Student: The target is a flagellar basal-body/hook protein C-terminal domain-containing protein from Rhodospirillales.

Target sequence: MSIETSIQIALSGLAVATQRMTNTAHNTANIHSPAGAPEAAADGTGRERKFLPLDVVSIASDKVGANTVSKVRNPAVVNRYDPSAADSDEQGMVVRGNVSHTAESIALVIAYRQFQSNLTALRIANEMSQSTLDIKS

Starting minibinder: QSFTIELPDYTVYIRDVKDGDEPAILIIYYNKKTKEIDFYVYDLETGKLDENDESAKEIAKEVVKEEQ

Here is the predicted structure of the unmutated complex.
């Protein structure tokens, strides 16, 4: 494996780990947000914006390294009992994103550790490139 | 080491820290609109997530202050 290929793989790994951290943080930040597809506002003035949780999904590619996109989680929403919530229904139920705080936090840590590993790999590959390994010997 | 994620309503800070004698990861959710700070400590040795670590609370406040 060449130094250039190692750099490309590490850069791809950094991008994937960053995307995973961002999606996990987005999901956790919205754990209490009203969730679901946009719907008409109760007063008929427009559409309410609602939260949809995201996952990082691998896709086919000719490129070296990982190729990913963010997709809405399936199932995207769950019903929860919270009669004190402003958007609770007559039965005290709310619609929230399909987000587990514990699972998201663990996923965030895993992604952060992957980021650190790829950053270390990139740093090593860059040092090898910087050492001027041309025809000088 | 550290990482920062910017979201529309939150800034998320991730830091390597020590929780007492143990290595841990501090995750901070700063709500830019309300100024509220939520934090979580993941212990790398036990795999446990702690939401109420008092020593980490002060560290989280300092991280937000320094980054603002």
């Amino acid at each position: 494996m060449s130094i250039e290929t190692s750099i490309q793989i590490a850069l791809s790994g950094l991008a994937v780990a960053t995307q995973r951290m961002t999606n996990t943080a987005h999901n956790t930040a919205n754990i209490h947000s009203p969730a679901g597809a946009p719907e008409a506002a109760a007063d008929g003035t427009g559409r309410e914006r609602k939260f949809l949780p995201l996952d990082v999904v691998s896709i086919a590619s000719d490129k070296v390294g990982a190729n990913t996109v963010s997709k809405v989680r399936n199932p995207a929403v769950v019903n929860r009992y919270d009669p004190s919530a402003a958007d609770s229904d007559e039965q005290g139920m709310v619609v929230r994103g399909n987000v587990s705080h514990t699972a998201e936090s663990i996923a965030l840590v895993i992604a952060y550790r992957q980021f650190q590993s790829n950053l270390t790999a990139l740093r090593i590959a860059n040092e090898m490139s910087q050492s001027t390994l041309d025809i000088k010997s | 080491q550290s990482f920062t994620i910017e979201l529309p309503d939150y800034t998320v800070y991730i830091r390597d820290v020590k929780d007492g004698d143990e290595p841990a990861i501090l995750i901070i959710y700063y709500n830019k609109k309300t100024k509220e700070i939520d934090f979580y400590v993941y212990d790398l040795e036990t795999g446990k997530l702690d939401e109420n670590d008092e020593s980490a609370k002060e560290i989280a406040k300092e991280v937000v202050k320094e980054e603002q």

Tutor: Every structure and every effect on binding here comes from computation, with nothing measured in an experiment.

Student: What does Y29V do? The binder's Tyr29, on strand 3, lies against the target's Ala25 and Thr28.

Tutor: It is predicted to bind far worse, with no reliable placement on the target. Valine probably cannot fill the space the ring occupies.

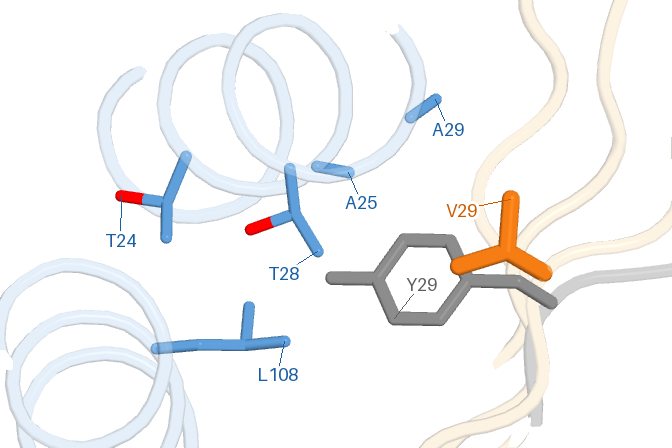
Y29V near the target's Ala25 and Thr28, with the old side chain gray, the new one orange and target residues blue. Throughout, dashed lines are the polar contacts of just the one model drawn; some don't hold up in repeat predictions, and the text doesn't count them.

Student: And D16E? Asp16, on strand 2, hydrogen-bonds to the target's Tyr112 and Gln116 and rests against that tyrosine.

Tutor: It ranks far worse, and its docking is uncertain. The charge is unchanged, so the extra methylene may push the carboxylate out of position for those bonds.

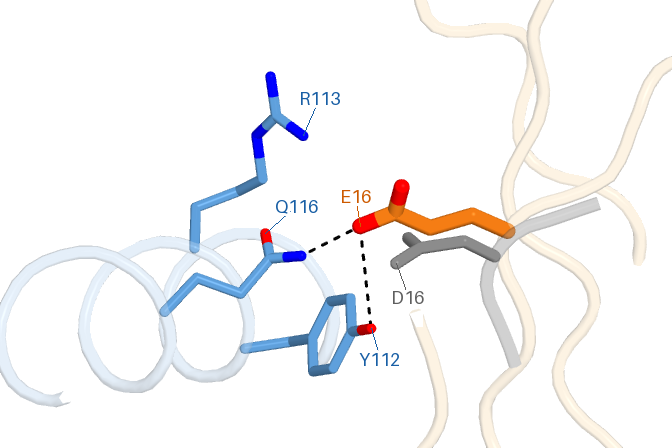
D16E beside the target's Tyr112, Arg113 and Gln116.

Student: E51H changes a loop glutamate with no steady hold on the target. What happens?

Tutor: The modelled interaction gets weaker. Histidine makes no lasting contact either, though the binder's Leu49 now meets the target's Thr102. The contacts do not explain the decline.

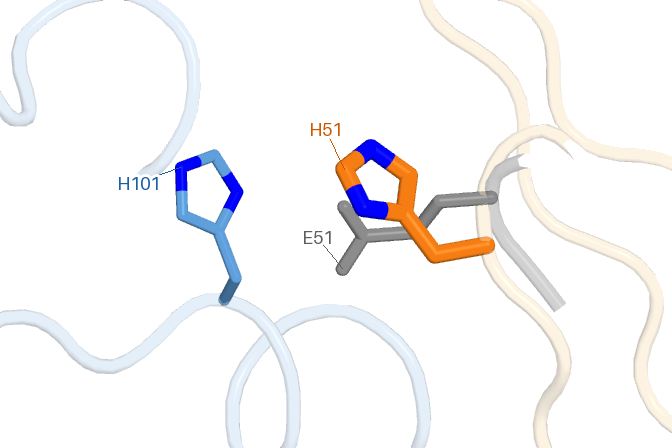
E51H with the target's His101.

Student: What about F3L? Phe3, on strand 1, nestles among the target's Thr18, Met21, Tyr112 and Phe115.

Tutor: It is predicted to destabilize the complex greatly, leaving no dependable pose. Leucine is hydrophobic too, but this partly aromatic patch seems to need a broad, flat ring.

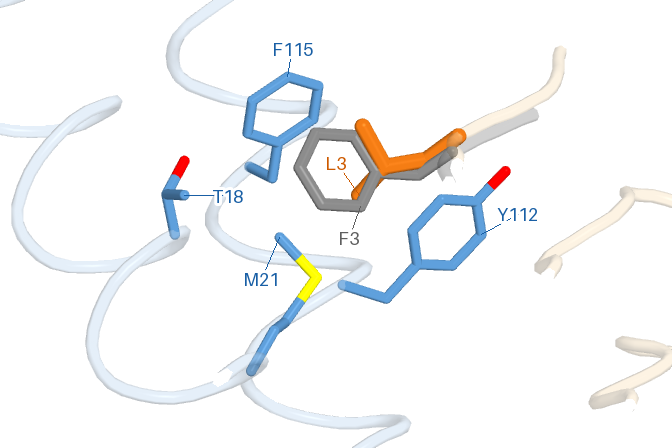
F3L among the target's Thr18, Met21, Tyr112 and Phe115.

Student: D16K puts lysine in place of the aspartate bonded to the target's Tyr112 and Gln116. How does it fare?

Tutor: It comes out far behind in the prediction, without a settled binding mode. Lysine is longer and cannot accept hydrogen bonds. Together with glutamate, it suggests that this site needs a short acceptor.

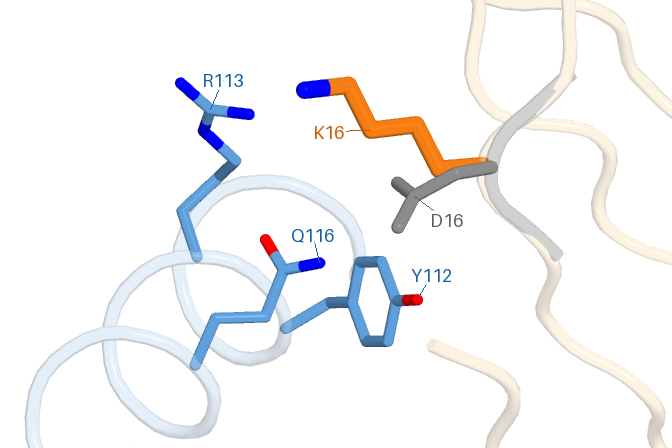
D16K overlaid on the earlier design's pose, near the target's Tyr112, Arg113 and Gln116.

Student: And L44F, where a loop leucine leans on the target's Arg113?

Tutor: That ranks much worse, although phenylalanine still touches Arg113. The ring may fit the loop poorly, but the contacts show no clear cause.

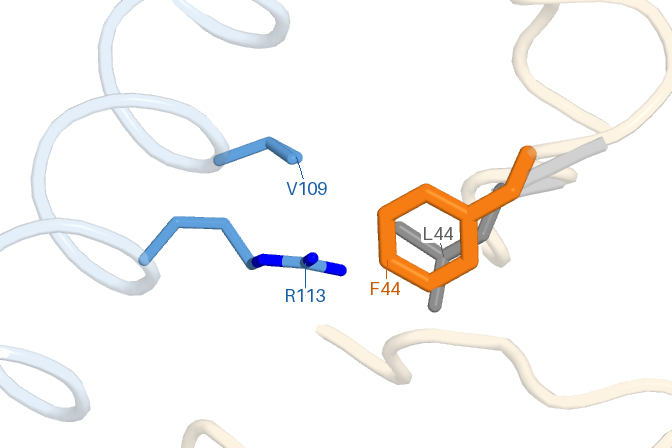
L44F near the target's Val109 and Arg113.

Student: What does E54P do? Glu54 sits in the binder's helix and has no regular target contact.

Tutor: It is predicted to bind better and becomes the best design so far. Proline stays off the target too. The binder's Tyr40 leaves the target's His101 to lie against Ser105 and hydrogen-bond to its backbone. Binder Leu49 gains target Thr102, while binder Ser2 loses its backbone bond to target Tyr112. Proline restricts the backbone, so it may act indirectly by adjusting how the binder sits.

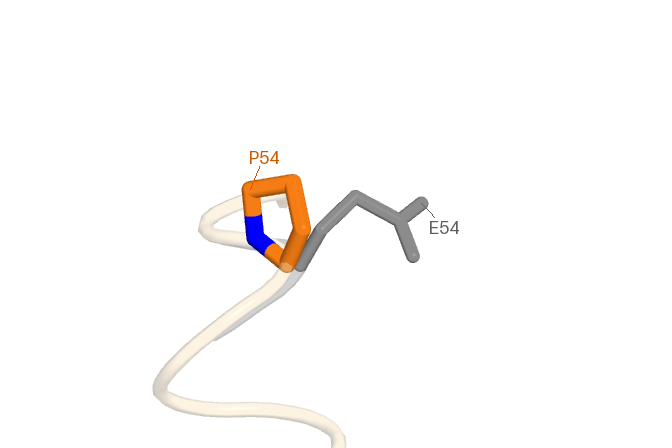
E54P, with no target residue close enough to be drawn.

Student: With Pro54 carried forward, what about Y40H? Tyr40, on strand 4, has that packing and backbone bond at the target's Ser105.

Tutor: The modelled interaction gets far weaker, and no convincing pose emerges. Histidine can hydrogen-bond, but it probably lacks the reach of tyrosine.

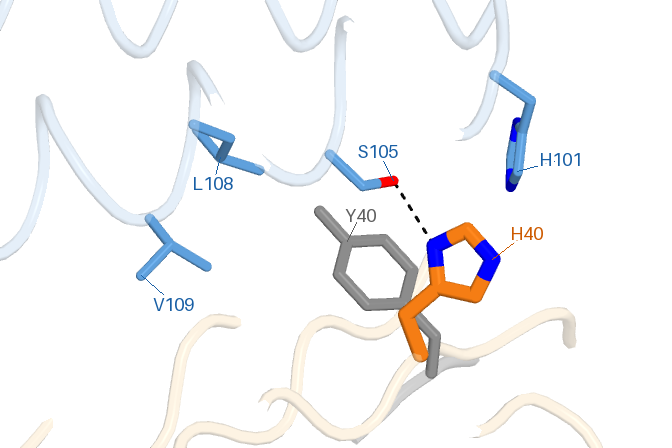
Y40H near the target's His101, Ser105 and Val109.

Student: Y29R replaces the ring lying against the target's Ala25 and Thr28. What is the result?

Tutor: It ranks far worse and cannot be placed with confidence. Arginine has length, but a flexible, charged chain is probably a poor cover for these small, uncharged residues.

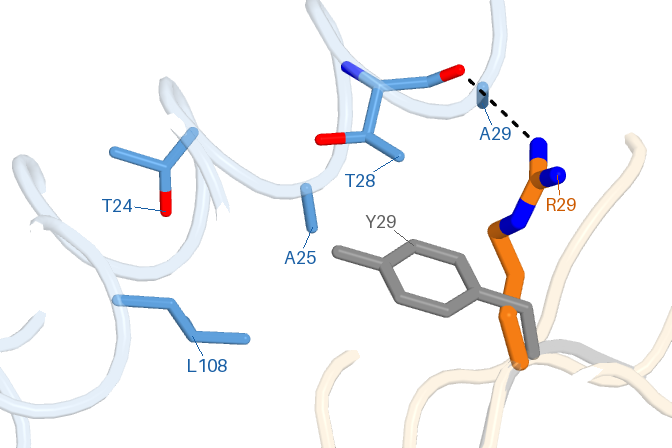
Y29R by the target's Ala25 and Thr28.

Student: And Y40F, which removes only the hydroxyl bonded to the target's Ser105 backbone?

Tutor: It is predicted to bind much worse. The ring still rests on Ser105, but the hydrogen bond is gone, which suggests that the hydroxyl matters as well as the reach.

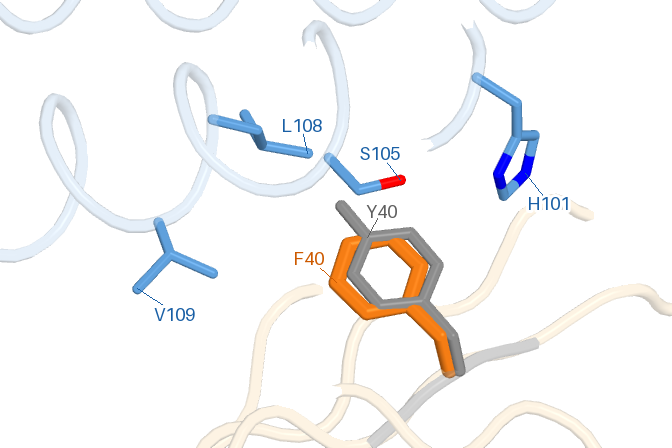
Y40F beside the target's Ser105 and His101.

Student: What about Y10L? Tyr10, on strand 2, touches the target's Ala29.

Tutor: It comes out ahead in the prediction and is now the best design so far. Leucine keeps the Ala29 contact. The binder's Ile25 and Ile27 gain contact with the target's Val109, and Ile27 also reaches Ser105. Binder Leu7 leaves target His26, and binder Val12 and Tyr29 leave target Ala25. A smaller side chain may let the sheet settle closer to the helix bearing Val109.

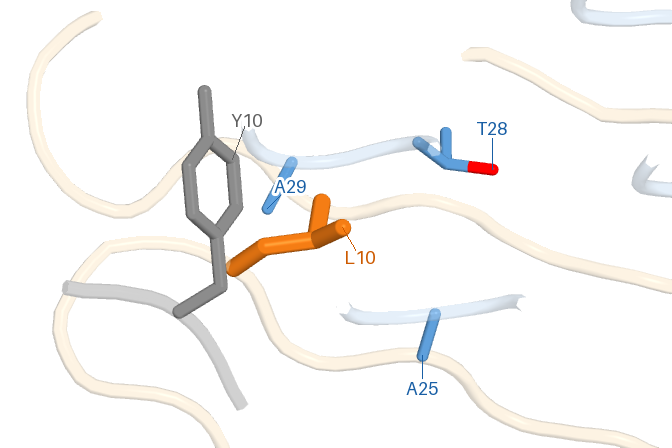
Y10L near the target's Ala25, Thr28 and Ala29.

Student: With Pro54 and Leu10 in place, Tyr40 hydrogen-bonds to the target's His101 and touches His101, Thr102 and Ser105. What does Y40K do?

Tutor: It is predicted to destabilize the complex severely, and the binder's position becomes unclear. Lysine has a polar tip but no ring. Of the residues tried, only tyrosine combines a flat surface with a far-reaching hydroxyl, which may be why it fits.

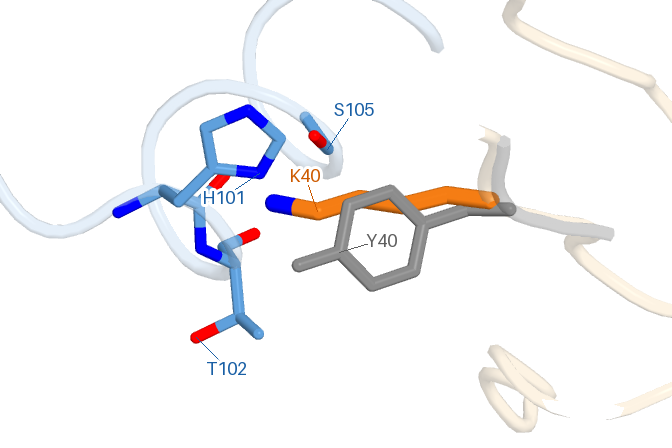
Y40K superimposed on the earlier design's pose, near the target's His101, Thr102 and Ser105.

Student: And L7D? Leu7, on strand 1, contacts the target's Ala25.

Tutor: It ranks about the same, so Leu7 stays. Aspartate trades that contact for a hydrogen bond to the target's His26. Binder Leu10 gains target Thr28 and binder Val12 regains Ala25, while binder Gln1 loses its backbone bond to target Tyr112. The gains and losses appear to cancel.

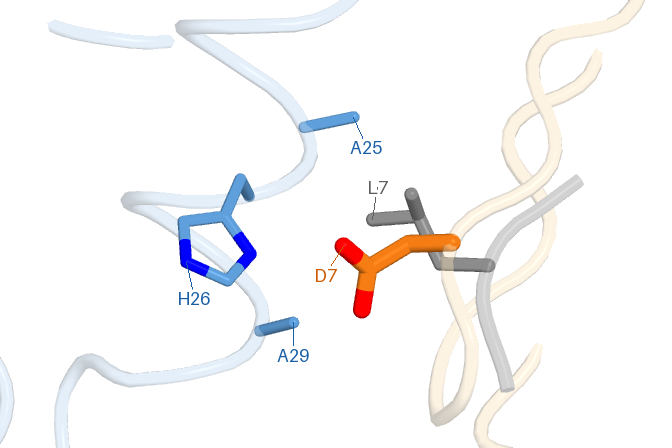
L7D beside the target's Ala25 and His26.

Student: How does F3I fare? Phe3 now sits against the target's Met21, Tyr112 and Phe115.

Tutor: It falls far behind in the prediction. Isoleucine touches the same residues, though the binder's Ile5 loses the target's Thr22. As with leucine, an aliphatic chain apparently cannot match the fit of the ring.

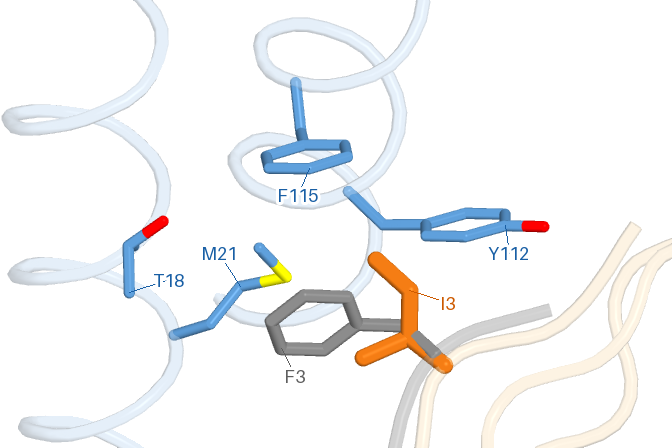
F3I among the target's Met21, Tyr112 and Phe115.

Student: What about Y42E? Tyr42, on strand 4, lies over the target's Val109.

Tutor: Predicted binding is essentially unchanged, and the mutation is not kept. Glutamate still touches Val109 and forms a salt bridge with the target's Arg113. Binder Tyr40 gains a hydrogen bond to target Thr102, and binder Leu49 reaches target Ser105. However, the binder's Asp16 loses its hold on target Tyr112 and Leu44 leaves Arg113, which may offset those gains.

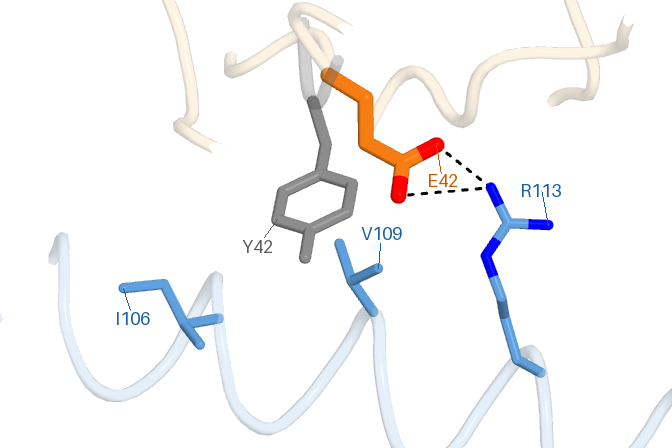
Y42E near the target's Val109 and Arg113.

Student: And Q1L? The binder's first residue makes a backbone hydrogen bond to the target's Tyr112.

Tutor: It ranks worse. Leucine keeps the bond and adds packing against the target's Tyr112, Gln116 and Leu119, so the contacts leave this unexplained. More contact need not mean stronger predicted binding.

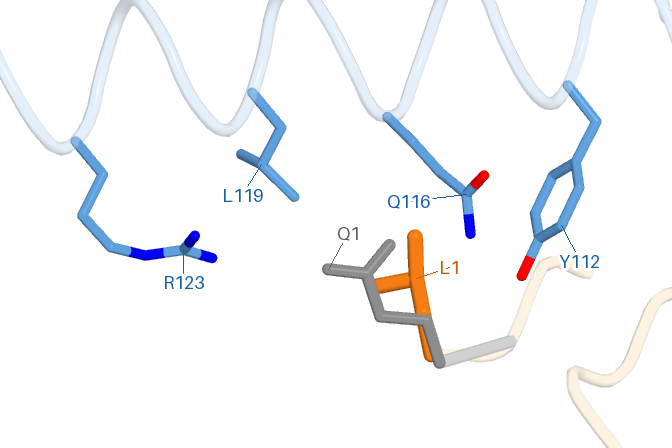
Q1L by the target's Tyr112, Gln116 and Leu119.

Student: What happens with L10F, at the leucine touching the target's Ala29?

Tutor: The modelled interaction gets much weaker. Phenylalanine still touches Ala29, binder Leu7 regains target His26, and binder Tyr29 meets target Ala25 and Ala29. But the binder's Ile25 loses target Val109, Ile27 loses Ser105, and Gln1 loses its bond to Tyr112. This partly reverses the shift seen with Y10L, suggesting that either ring holds the sheet in a less favorable position.

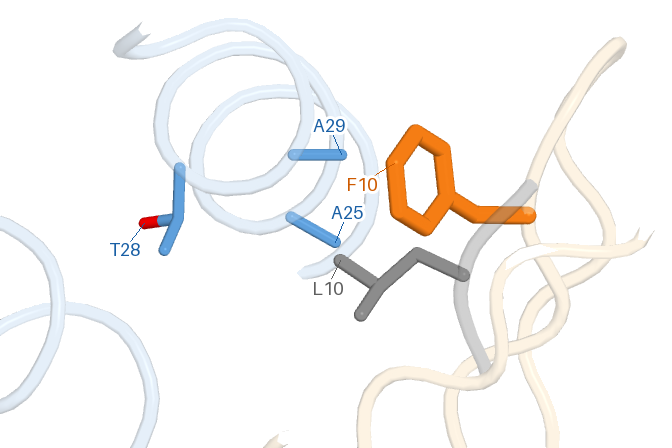
L10F near the target's Ala25, Thr28 and Ala29.

Student: And L49E? Leu49, on strand 5, rests against the target's Thr102 and Ile106.

Tutor: It is predicted to bind worse. Glutamate only grazes those residues. The binder's Tyr40 loses packing with target His101 and Thr102 and picks up Val109, which binder Ile27 loses. A charged group probably suits the greasy surface of Ile106 poorly.

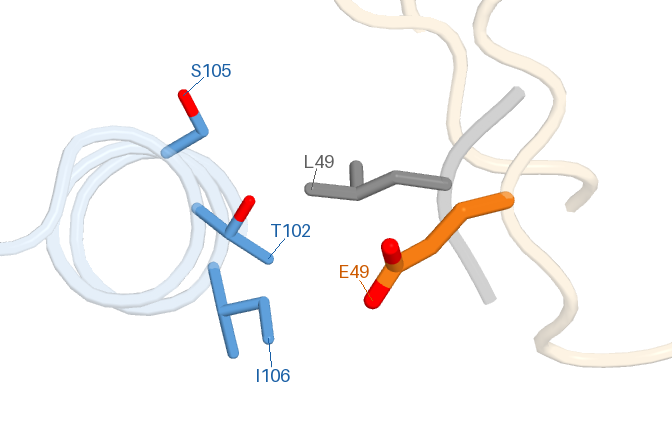
L49E beside the target's Thr102 and Ile106.

Student: What about Y29L? Tyr29 now touches the target's Thr28 and His101 and hydrogen-bonds to Ser105.

Tutor: It ranks far worse, with no trustworthy pose. Like valine and arginine, leucine lacks the rigid ring and hydroxyl that seem to let tyrosine span these target helices.

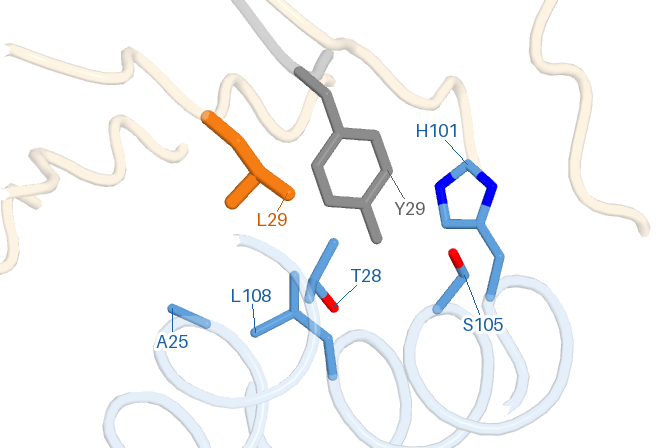
Y29L among the target's Thr28, His101 and Ser105.

Student: Which design is best overall?

Tutor: The one carrying Y10L+E54P, which is predicted to bind far better than the start and has a confidently modelled interface.

Final sequence: QSFTIELPDLTVYIRDVKDGDEPAILIIYYNKKTKEIDFYVYDLETGKLDENDPSAKEIAKEVVKEEQ

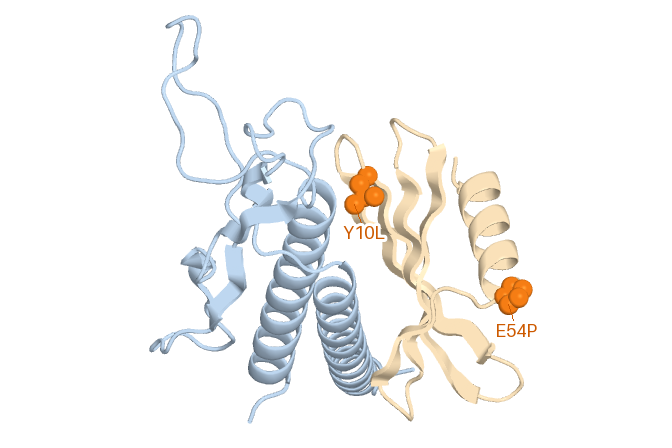
The final complex, with the target pale blue, the binder pale orange and the side chains that differ from the start as orange spheres.

Student: So what does this target want from a binder?

Tutor: The predictions favor a sheet laid across its helices, with hydrophobic binder residues Ile5, Ile14, Ile25 and Ile27 covering the surface around the target's Met21, Leu108, Val109 and Tyr112, though these were never varied. They favor phenylalanine at binder position 3, against target Met21, Tyr112 and Phe115, and a short aspartate at 16, bonding to Tyr112 and Gln116. Tyrosines at 29 and 40 supply rings and hydroxyls around the target's His101 and Ser105. Leucine is preferred at 10, 44 and 49, and proline at 54 appears to help from outside the interface.

Binder positions 7 and 42 tolerate acidic residues that find a partner, without a net predicted gain. The changes to avoid are replacing the rings at 3, 29 or 40, lengthening residue 16, and putting an aromatic at 10, phenylalanine at 44 or glutamate at 49. Leucine at 1 and histidine at 51 are also disfavored, for reasons the contacts do not reveal.